The starting design was a 64-residue minibinder with this sequence: SEPERRARIEALELLIEIAEGFQLKPETPVSAHLRYEDEDGEERTVIVIAEAKDLQALLDEARS

Its target was the small subunit of a bacterial acetolactate synthase: MQTTYTISVFTENSIGMMNRITIIFTRRHLNIDSITASESEVKGVFRYTIVLKTSKEKVEKVIGQLEKLIDVLKAFAHEEFEIVHQEIALYKIQTGTLANGDIEKVIREHHARILTVDSKFMVIEKTGHAEETQLLFEKLKPFGVLEFARSGRVAVTKPMKQLSTYLEELEESNKK

Here is the predicted structure of the unmutated complex.
Amino acid sequence: MQTTYTISVFTENSIGMMNRITIIFTRRHLNIDSITASESEVKGVFRYTIVLKTSKEKVEKVIGQLEKLIDVLKAFAHEEFEIVHQEIALYKIQTGTLANGDIEKVIREHHARILTVDSKFMVIEKTGHAEETQLLFEKLKPFGVLEFARSGRVAVTKPMKQLSTYLEELEESNKK
Amino acid sequence: SEPERRARIEALELLIEIAEGFQLKPETPVSAHLRYEDEDGEERTVIVIAEAKDLQALLDEARS
């Protein structure tokens, strides 16, 4: 059974550690849907948000291996119902190439917004789930899409336990 | 600004390492959000949003 998982990996170092992390995924031939790298709410701790479709058994093994890496402070895997998530998509549209009367309706219907307008192009932004941003892309194609870029998933968990609490527990556990 | 340009280069280098390490498909969405200090000492964030295939061109542009 394939399920969409959101894996959050927390590390103190962003560069050079990826080789050890990536091997855990590539040895299993996992298809990565997106990756977002950001600083976390804990100073000095980076967050990598990795979205993929896989089996429960594979994701549990990945988490177990990640947590054994000294460079990885904590790793979580969540199904869709355990998180609140969005991505940001940007659409660069050619100005004046097609009938523009309907583009404003498409933007409003999809809860998107115009970020900039130039004589040659405009840029539209949509925040939403990947399916929603993809749908808007398909609806914008007739107007001449010059570029389409999506950020990948940004996610927070519904359970209230904080990252700082997990890290404190880890330090205490390692001290005996 | 120069701090922003430097931070953008750093974000792009990180994303290229990610894309190569994970062997991402060309159209895979990636993004990085990095904090930097601007010329006035204010903490800012640079945000890079791209598909894996476009990262090198963006890096070359940022470096020029």
């Amino acid at each position: 059974m394939q399920t969409t998982y959101t894996i959050s990996v927390f590390t103190e170092n962003s560069i050079g550690m990826m080789n050890r992390i990536t091997i855990i995924f590539t040895r299993r031939h996992l298809n990565i849907d997106s990756i977002t790298a950001s600083e976390s709410e804990v100073k000095g701790v980076f967050r990598y948000t990795i979205v993929l479709k896989t089996s429960k058994e594979k994701v549990e093994k990945v988490i177990g291996q990640l947590e054994k890496l000294i460079d990885v402070l904590k790793a979580f895997a969540h199904e869709e119902f355990e998180i609140v998530h969005q991505e940001i998509a940007l659409y660069k549209i050619q100005t004046g190439t097609l009938a523009n009367g309907d583009i404003e309706k498409v933007i409003r219907e999809h809860h998107a917004r115009i970020l900039t307008v130039d004589s040659k192009f405009m840029v539209i932004e949509k925040t939403g789930h990947a399916e929603e941003t993809q749908l808007l892309f398909e609806k914008l194609k007739p107007f001449g899409v010059l570029e389409f870029a999506r950020s990948g998933r940004v996610a927070v968990t519904k359970p209230m336990k904080q990252l700082s609490t997990y890290l404190e527990e880890l330090e205490e556990s390692n001290k005996k | 600004s120069e701090p922003e340009r430097r931070a953008r280069i750093e974000a792009l280098e990180l994303l290229i390492e990610i894309a190569e390490g994970f062997q991402l498909k060309p159209e895979t969405p990636v993004s990085a959000h990095l904090r930097y200090e601007d010329e006035d000492g204010e903490e800012r964030t640079v945000i890079v949003i791209a598909e894996a295939k476009d990262l090198q061109a963006l890096l070359d542009e940022a470096r020029s």

All structures and outcomes here were predicted by computation, and none was measured experimentally.

The binder's first strand paired with a target strand, joining the backbones of P29, S31 and H33 to target I35 and A37. From its first helix and the following loop, I18, F22 and L24 covered a largely hydrophobic patch around target I35. Binder R35 formed a salt bridge with target E39, and binder I49, on the second strand, lay against target A149, R150 and S151.

Round 1 tried S31H in the binder's first strand. Besides pairing through its backbone, the serine had hydrogen-bonded to target T36 and the backbone of target S151. For this variant, binding was expected to be far weaker than the starting design's. No reliable pose emerged, perhaps because an imidazole ring could not fit where a small hydroxyl had sat.

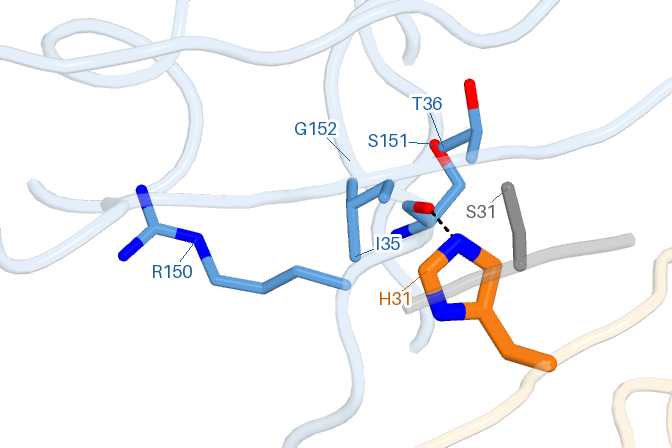
S31H, with the old side chain in gray, the new one in orange, and target I35, T36 and S151 among the residues in blue. These views use one predicted model apiece and draw its polar contacts as dashes; the text follows the consensus of the predictions, so the two can differ.

Round 2 placed F22G in the first helix, where the phenylalanine had touched target M18, T22, F25, I32, I35 and I50. Under F22G, predicted binding was much worse, and the complex could not be modelled with confidence. Glycine probably left the hydrophobic patch uncovered and may also have destabilized the helix.

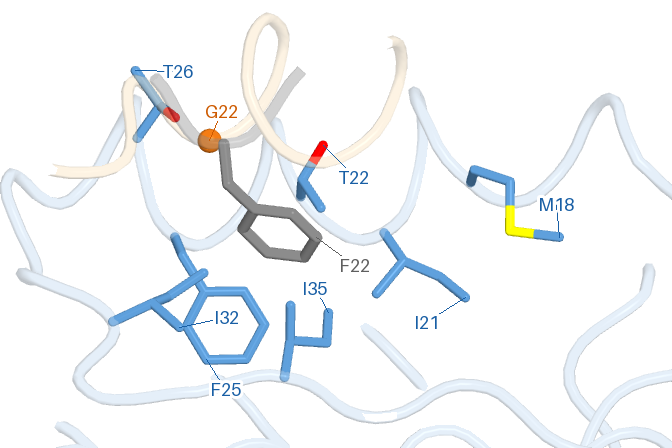
F22G beside target M18, T22, F25, I32 and I35.

Round 3 changed the binder by L58Q, at a second-helix position with no lasting target contact. What followed was a predicted gain in binding, and this variant became the parent sequence, the base for further mutations. The glutamine made no lasting contact either, so the interface did not explain the gain.

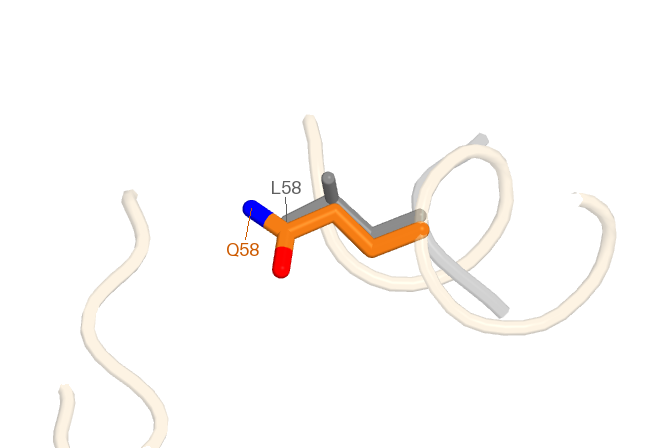
L58Q, with no target residue near enough to be drawn.

Round 4 introduced R35N in the first strand. The arginine had formed a salt bridge with target E39 and a hydrogen bond to the backbone of target S40. In modelled binding, the mutation made the binder inferior to the parent sequence. Asparagine hydrogen-bonded to target E39, but a neutral amide apparently could not replace the charge pairing and longer reach.

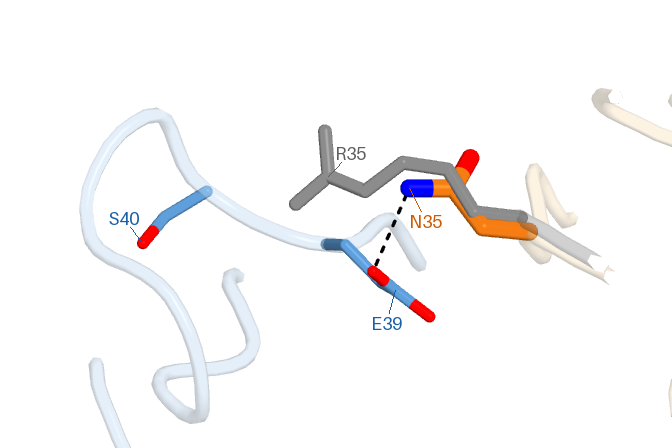
R35N near target E39 and S40.

Round 5 tested L14Y in the first helix, where the leucine had rested on target F46. The variant was predicted to be a weaker binder. Tyrosine touched target I15, F46 and Y48 and hydrogen-bonded to the last. However, binder E17 lost target M18, and a hydrogen bond from binder S31 moved from target S151 to G152, suggesting that the larger ring shifted the fit.

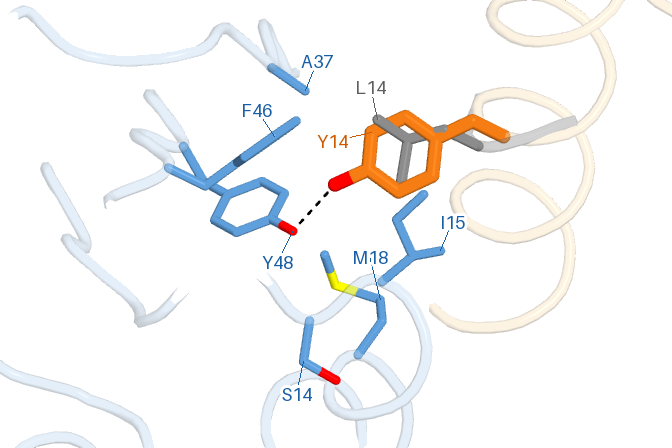
L14Y among target I15, M18, F46 and Y48.

Round 6 made F22R, replacing the ring that lay against target F25, I32 and their neighbors. This left the computed hold on the target far looser, with no dependable pose. Burying a charge among mostly nonpolar side chains was probably too costly.

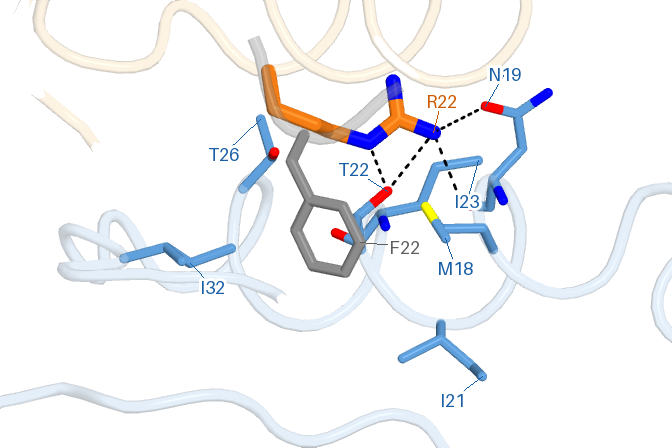
F22R with target M18, I21, T22 and I32.

Round 7 tried R35D, exchanging the arginine paired with target E39. Binding was expected to be weaker than the parent sequence's. Aspartate made a backbone hydrogen bond to target E39 but brought like charges together. As with asparagine, the missing salt bridge was a likely cause.

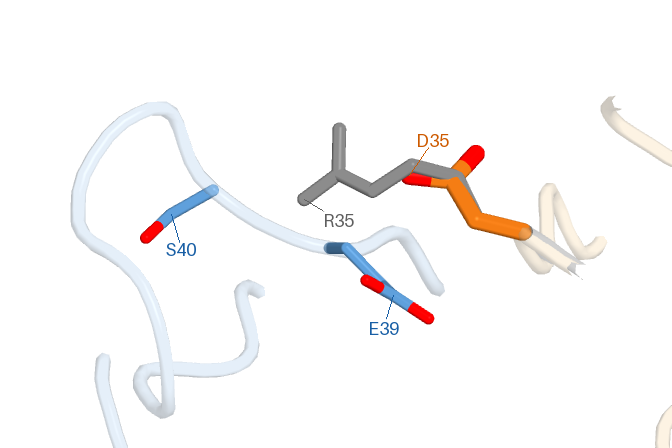
R35D beside target E39 and S40.

Round 8 introduced I49T in the second strand, where isoleucine had leaned on target R150 and S151. Under this mutation, predicted binding was far worse. Threonine kept both partners, so the contacts alone did not explain the drop; its smaller, more polar surface may have packed less well.

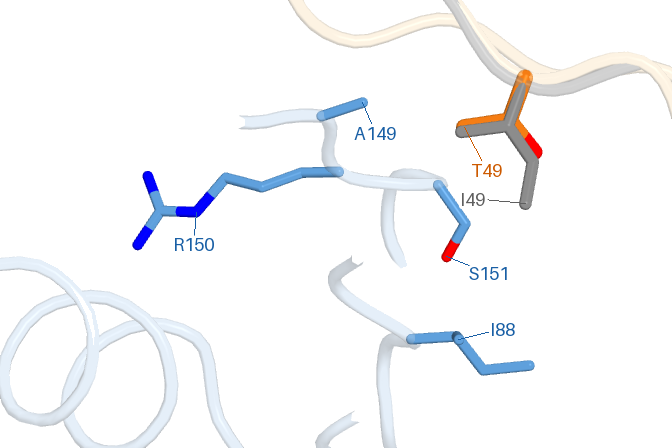
I49T facing target I88, A149, R150 and S151.

Round 9 changed the same isoleucine, next to target R150 and S151, by I49S. A large computed impairment followed. Serine only grazed target S151, and binder S31 also lost its packing there, suggesting that bulk at position 49 supported the neighboring strand's contact.

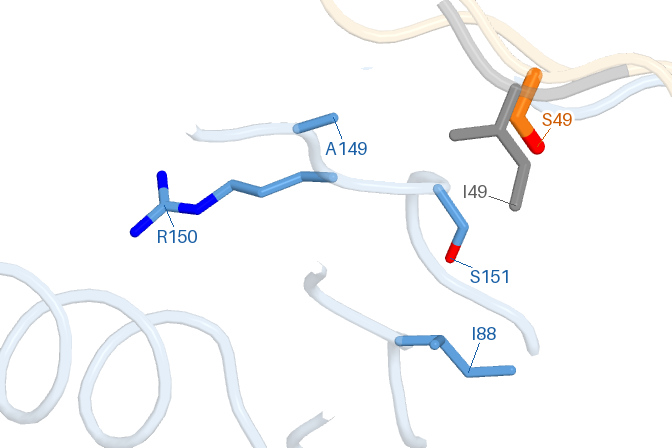
I49S with target I88, A149, R150 and S151.

Round 10 tested A32L, at a first-strand alanine that had just brushed target A37. The mutation made the binder inferior to the parent sequence in predicted binding. Leucine reached target A37 and F46, but binder L34 lost target F46 and binder E17 lost target M18. The added bulk seemed to displace existing contacts.

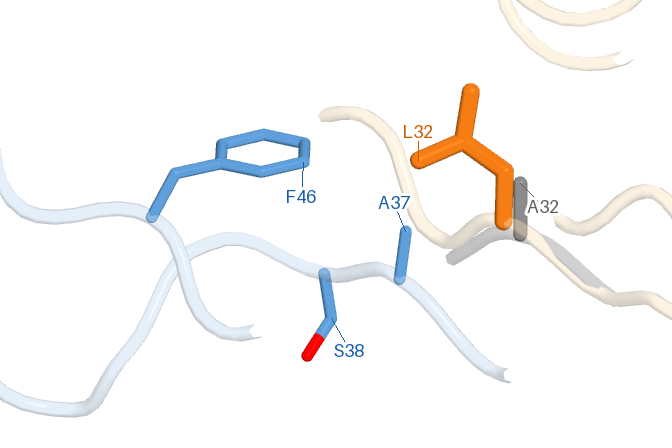
A32L near target A37, S38 and F46.

Round 11 made I49V, shortening the side chain that met target R150 and S151. This variant was modelled as a weaker binder. Valine retained only target S151. The penalty was milder than with threonine or serine, plausibly because valine remained nonpolar.

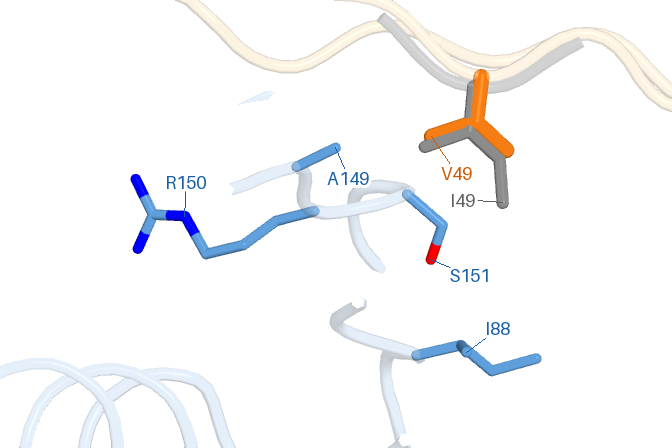
I49V beside target I88, A149, R150 and S151.

Round 12 placed E17M in the first helix. The glutamate had touched target M18 and hydrogen-bonded to the backbone of target G16. The mutation left the predicted hold about as it was and was not carried forward. Methionine settled against target I15 instead, perhaps an even trade.

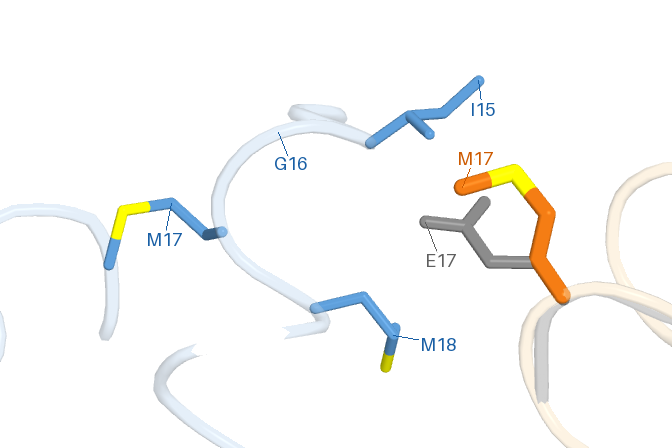
E17M alongside target I15, G16 and M18.

Round 13 tried P29E in the first strand. The proline had lain against target S34 and R150 while its backbone paired with target I35. Binding was expected to be much weaker than the parent sequence's, and the binder's placement became uncertain. Proline's rigid ring may have held the strand ready for pairing in a way flexible glutamate could not.

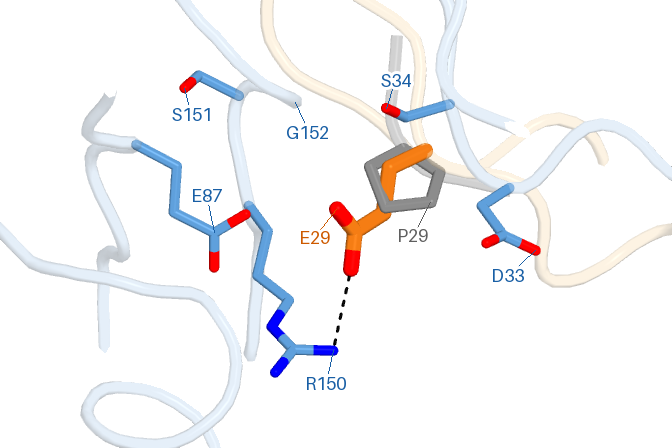
P29E near target D33, S34, E87 and R150.

Round 14 introduced S31A, at the serine that hydrogen-bonded to target T36 and S151. Under S31A, computed binding was far worse. Alanine preserved the pairing with target I35 and A37 and touched target T36, but the hydrogen bonds to target T36 and S151 were gone. Together with S31H, this suggested that the site needed both small size and a hydroxyl.

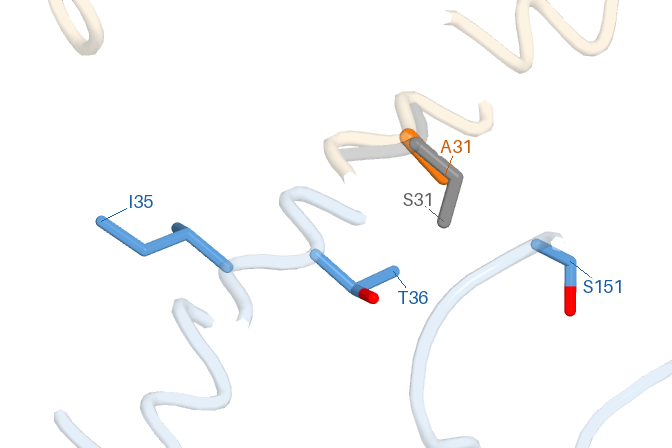
S31A with target I35, T36 and S151.

Round 15 changed the binder by I49D, again at the isoleucine resting on target R150 and S151. The predicted result was a severe impairment, with no trustworthy pose. Although the target arginine offered an opposite charge, the series at this position pointed to a need for nonpolar bulk.

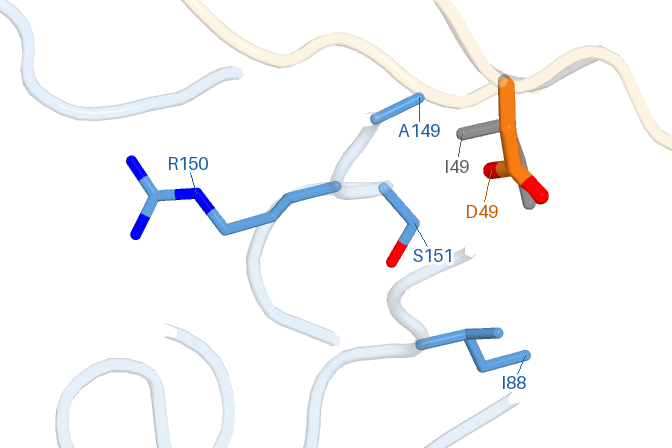
I49D laid onto the parent sequence's pose, beside target I88, A149, R150 and S151.

Round 16 tested L14E, replacing the leucine that touched target F46. In modelled binding, it made the binder inferior to the parent sequence. Glutamate hydrogen-bonded to target Y48 but left target F46. Binder E17 and S31 changed contacts just as under L14Y, so leucine may have seated the helix better than either replacement.

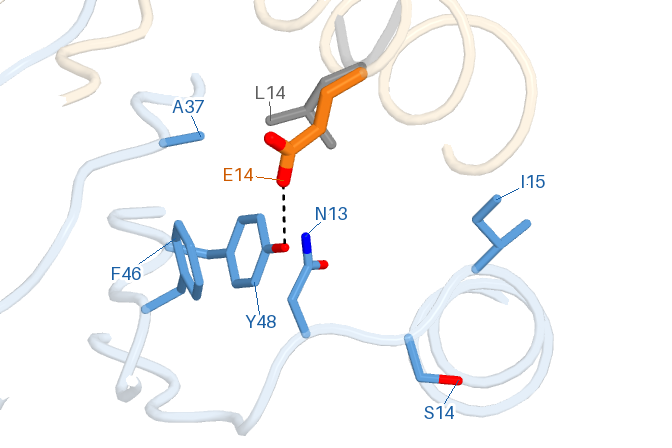
L14E among target I15, A37, F46 and Y48.

Round 17 made F22L, at the ring spanning the patch from target M18 to I50. The variant was predicted to be a far weaker binder. Leucine kept target T22, F25 and I32 but missed target M18, I35 and I50, and binder G21 lost a backbone hydrogen bond to target T22. Hydrophobic character without the ring's size and shape was apparently insufficient.

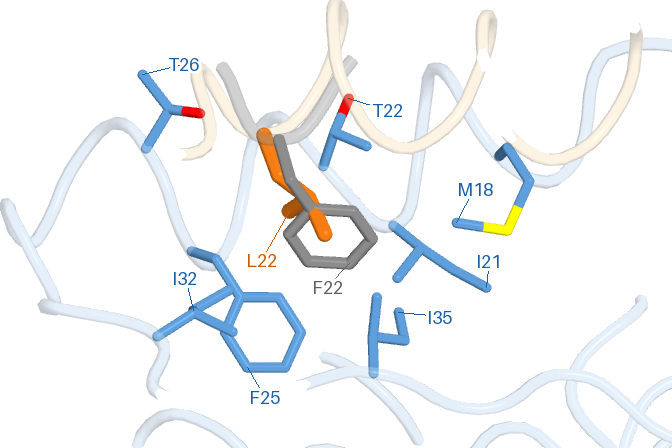
F22L facing target M18, T22, F25, I32 and I35.

Round 18 placed T28Y in the loop before the first strand, where threonine had lightly touched target I32, D33 and S34. This left the computed hold much looser. No convincing pose was found, so the cause remained unclear, though tyrosine may have crowded the start of the strand pairing.

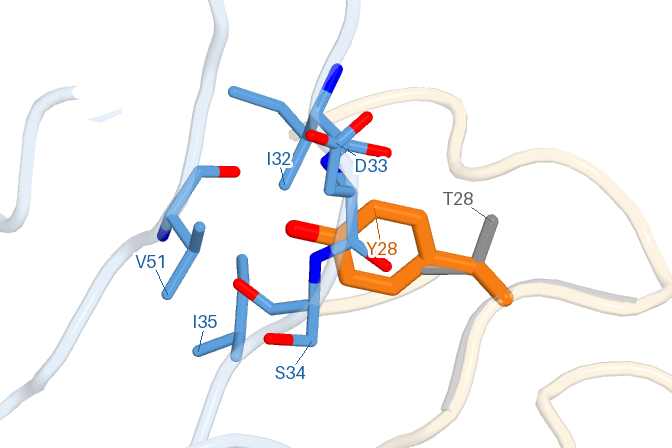
T28Y laid onto the parent sequence's pose, near target I32, D33 and S34.

Round 19 tried H33F in the first strand. The histidine had touched target S38 and paired through its backbone with target A37. For this variant, binding was expected to be far stronger than the parent sequence's, and the mutation was kept. Phenylalanine preserved those contacts and added target T36, I88 and V154, although binder F22 lost target M18. The nonpolar ring probably buried a hydrophobic surface that histidine had left unused.

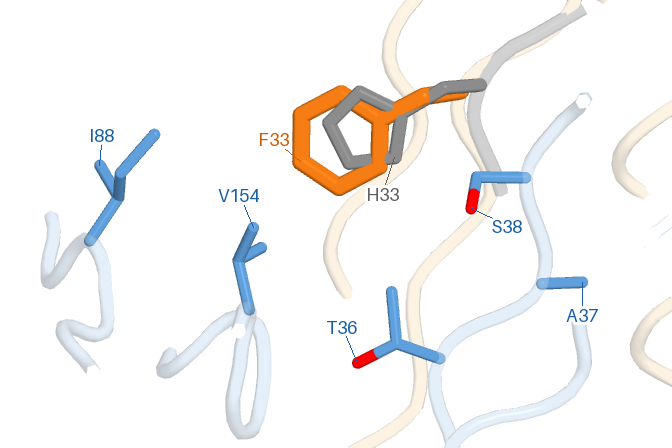
H33F among target T36, A37, S38, I88 and V154.

The best design overall was L58Q/H33F, with a confidently modelled interface and predicted binding far better than at the start: SEPERRARIEALELLIEIAEGFQLKPETPVSAFLRYEDEDGEERTVIVIAEAKDLQAQLDEARS

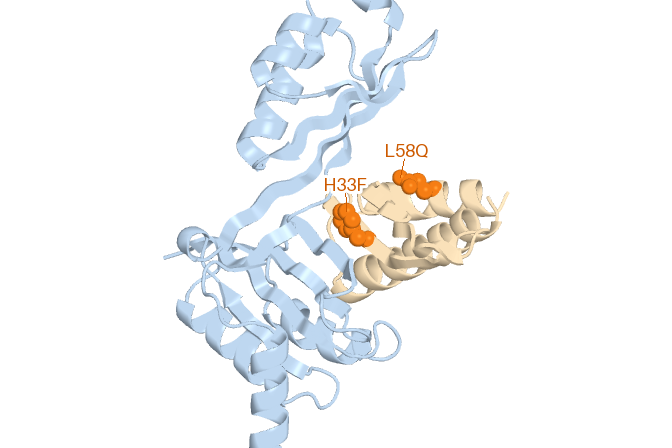
The final complex, with the target in pale blue, the binder in pale orange, and the L58Q/H33F side chains as orange spheres.

The predictions favored a binder that paired a strand with target I35 and A37 and flanked it with well-fitted hydrophobic side chains. These were phenylalanine at binder position 22 for the patch around target F25 and I32, phenylalanine at 33 reaching target I88 and V154, and isoleucine at 49 against target R150 and S151. Along the pairing strand, they favored proline at 29, serine's small hydroxyl at 31, and arginine at 35 opposite target E39. Glutamine was preferred to leucine at 58 for no visible reason, while position 17 accepted glutamate or methionine.

The predictions argued against shrinking or charging binder positions 22 and 49, replacing P29 or S31, and removing the positive charge at 35. They also disfavored extra bulk at 28 and 32, and tyrosine or glutamate in place of L14. At 14 and 32, new contacts came at the expense of existing ones.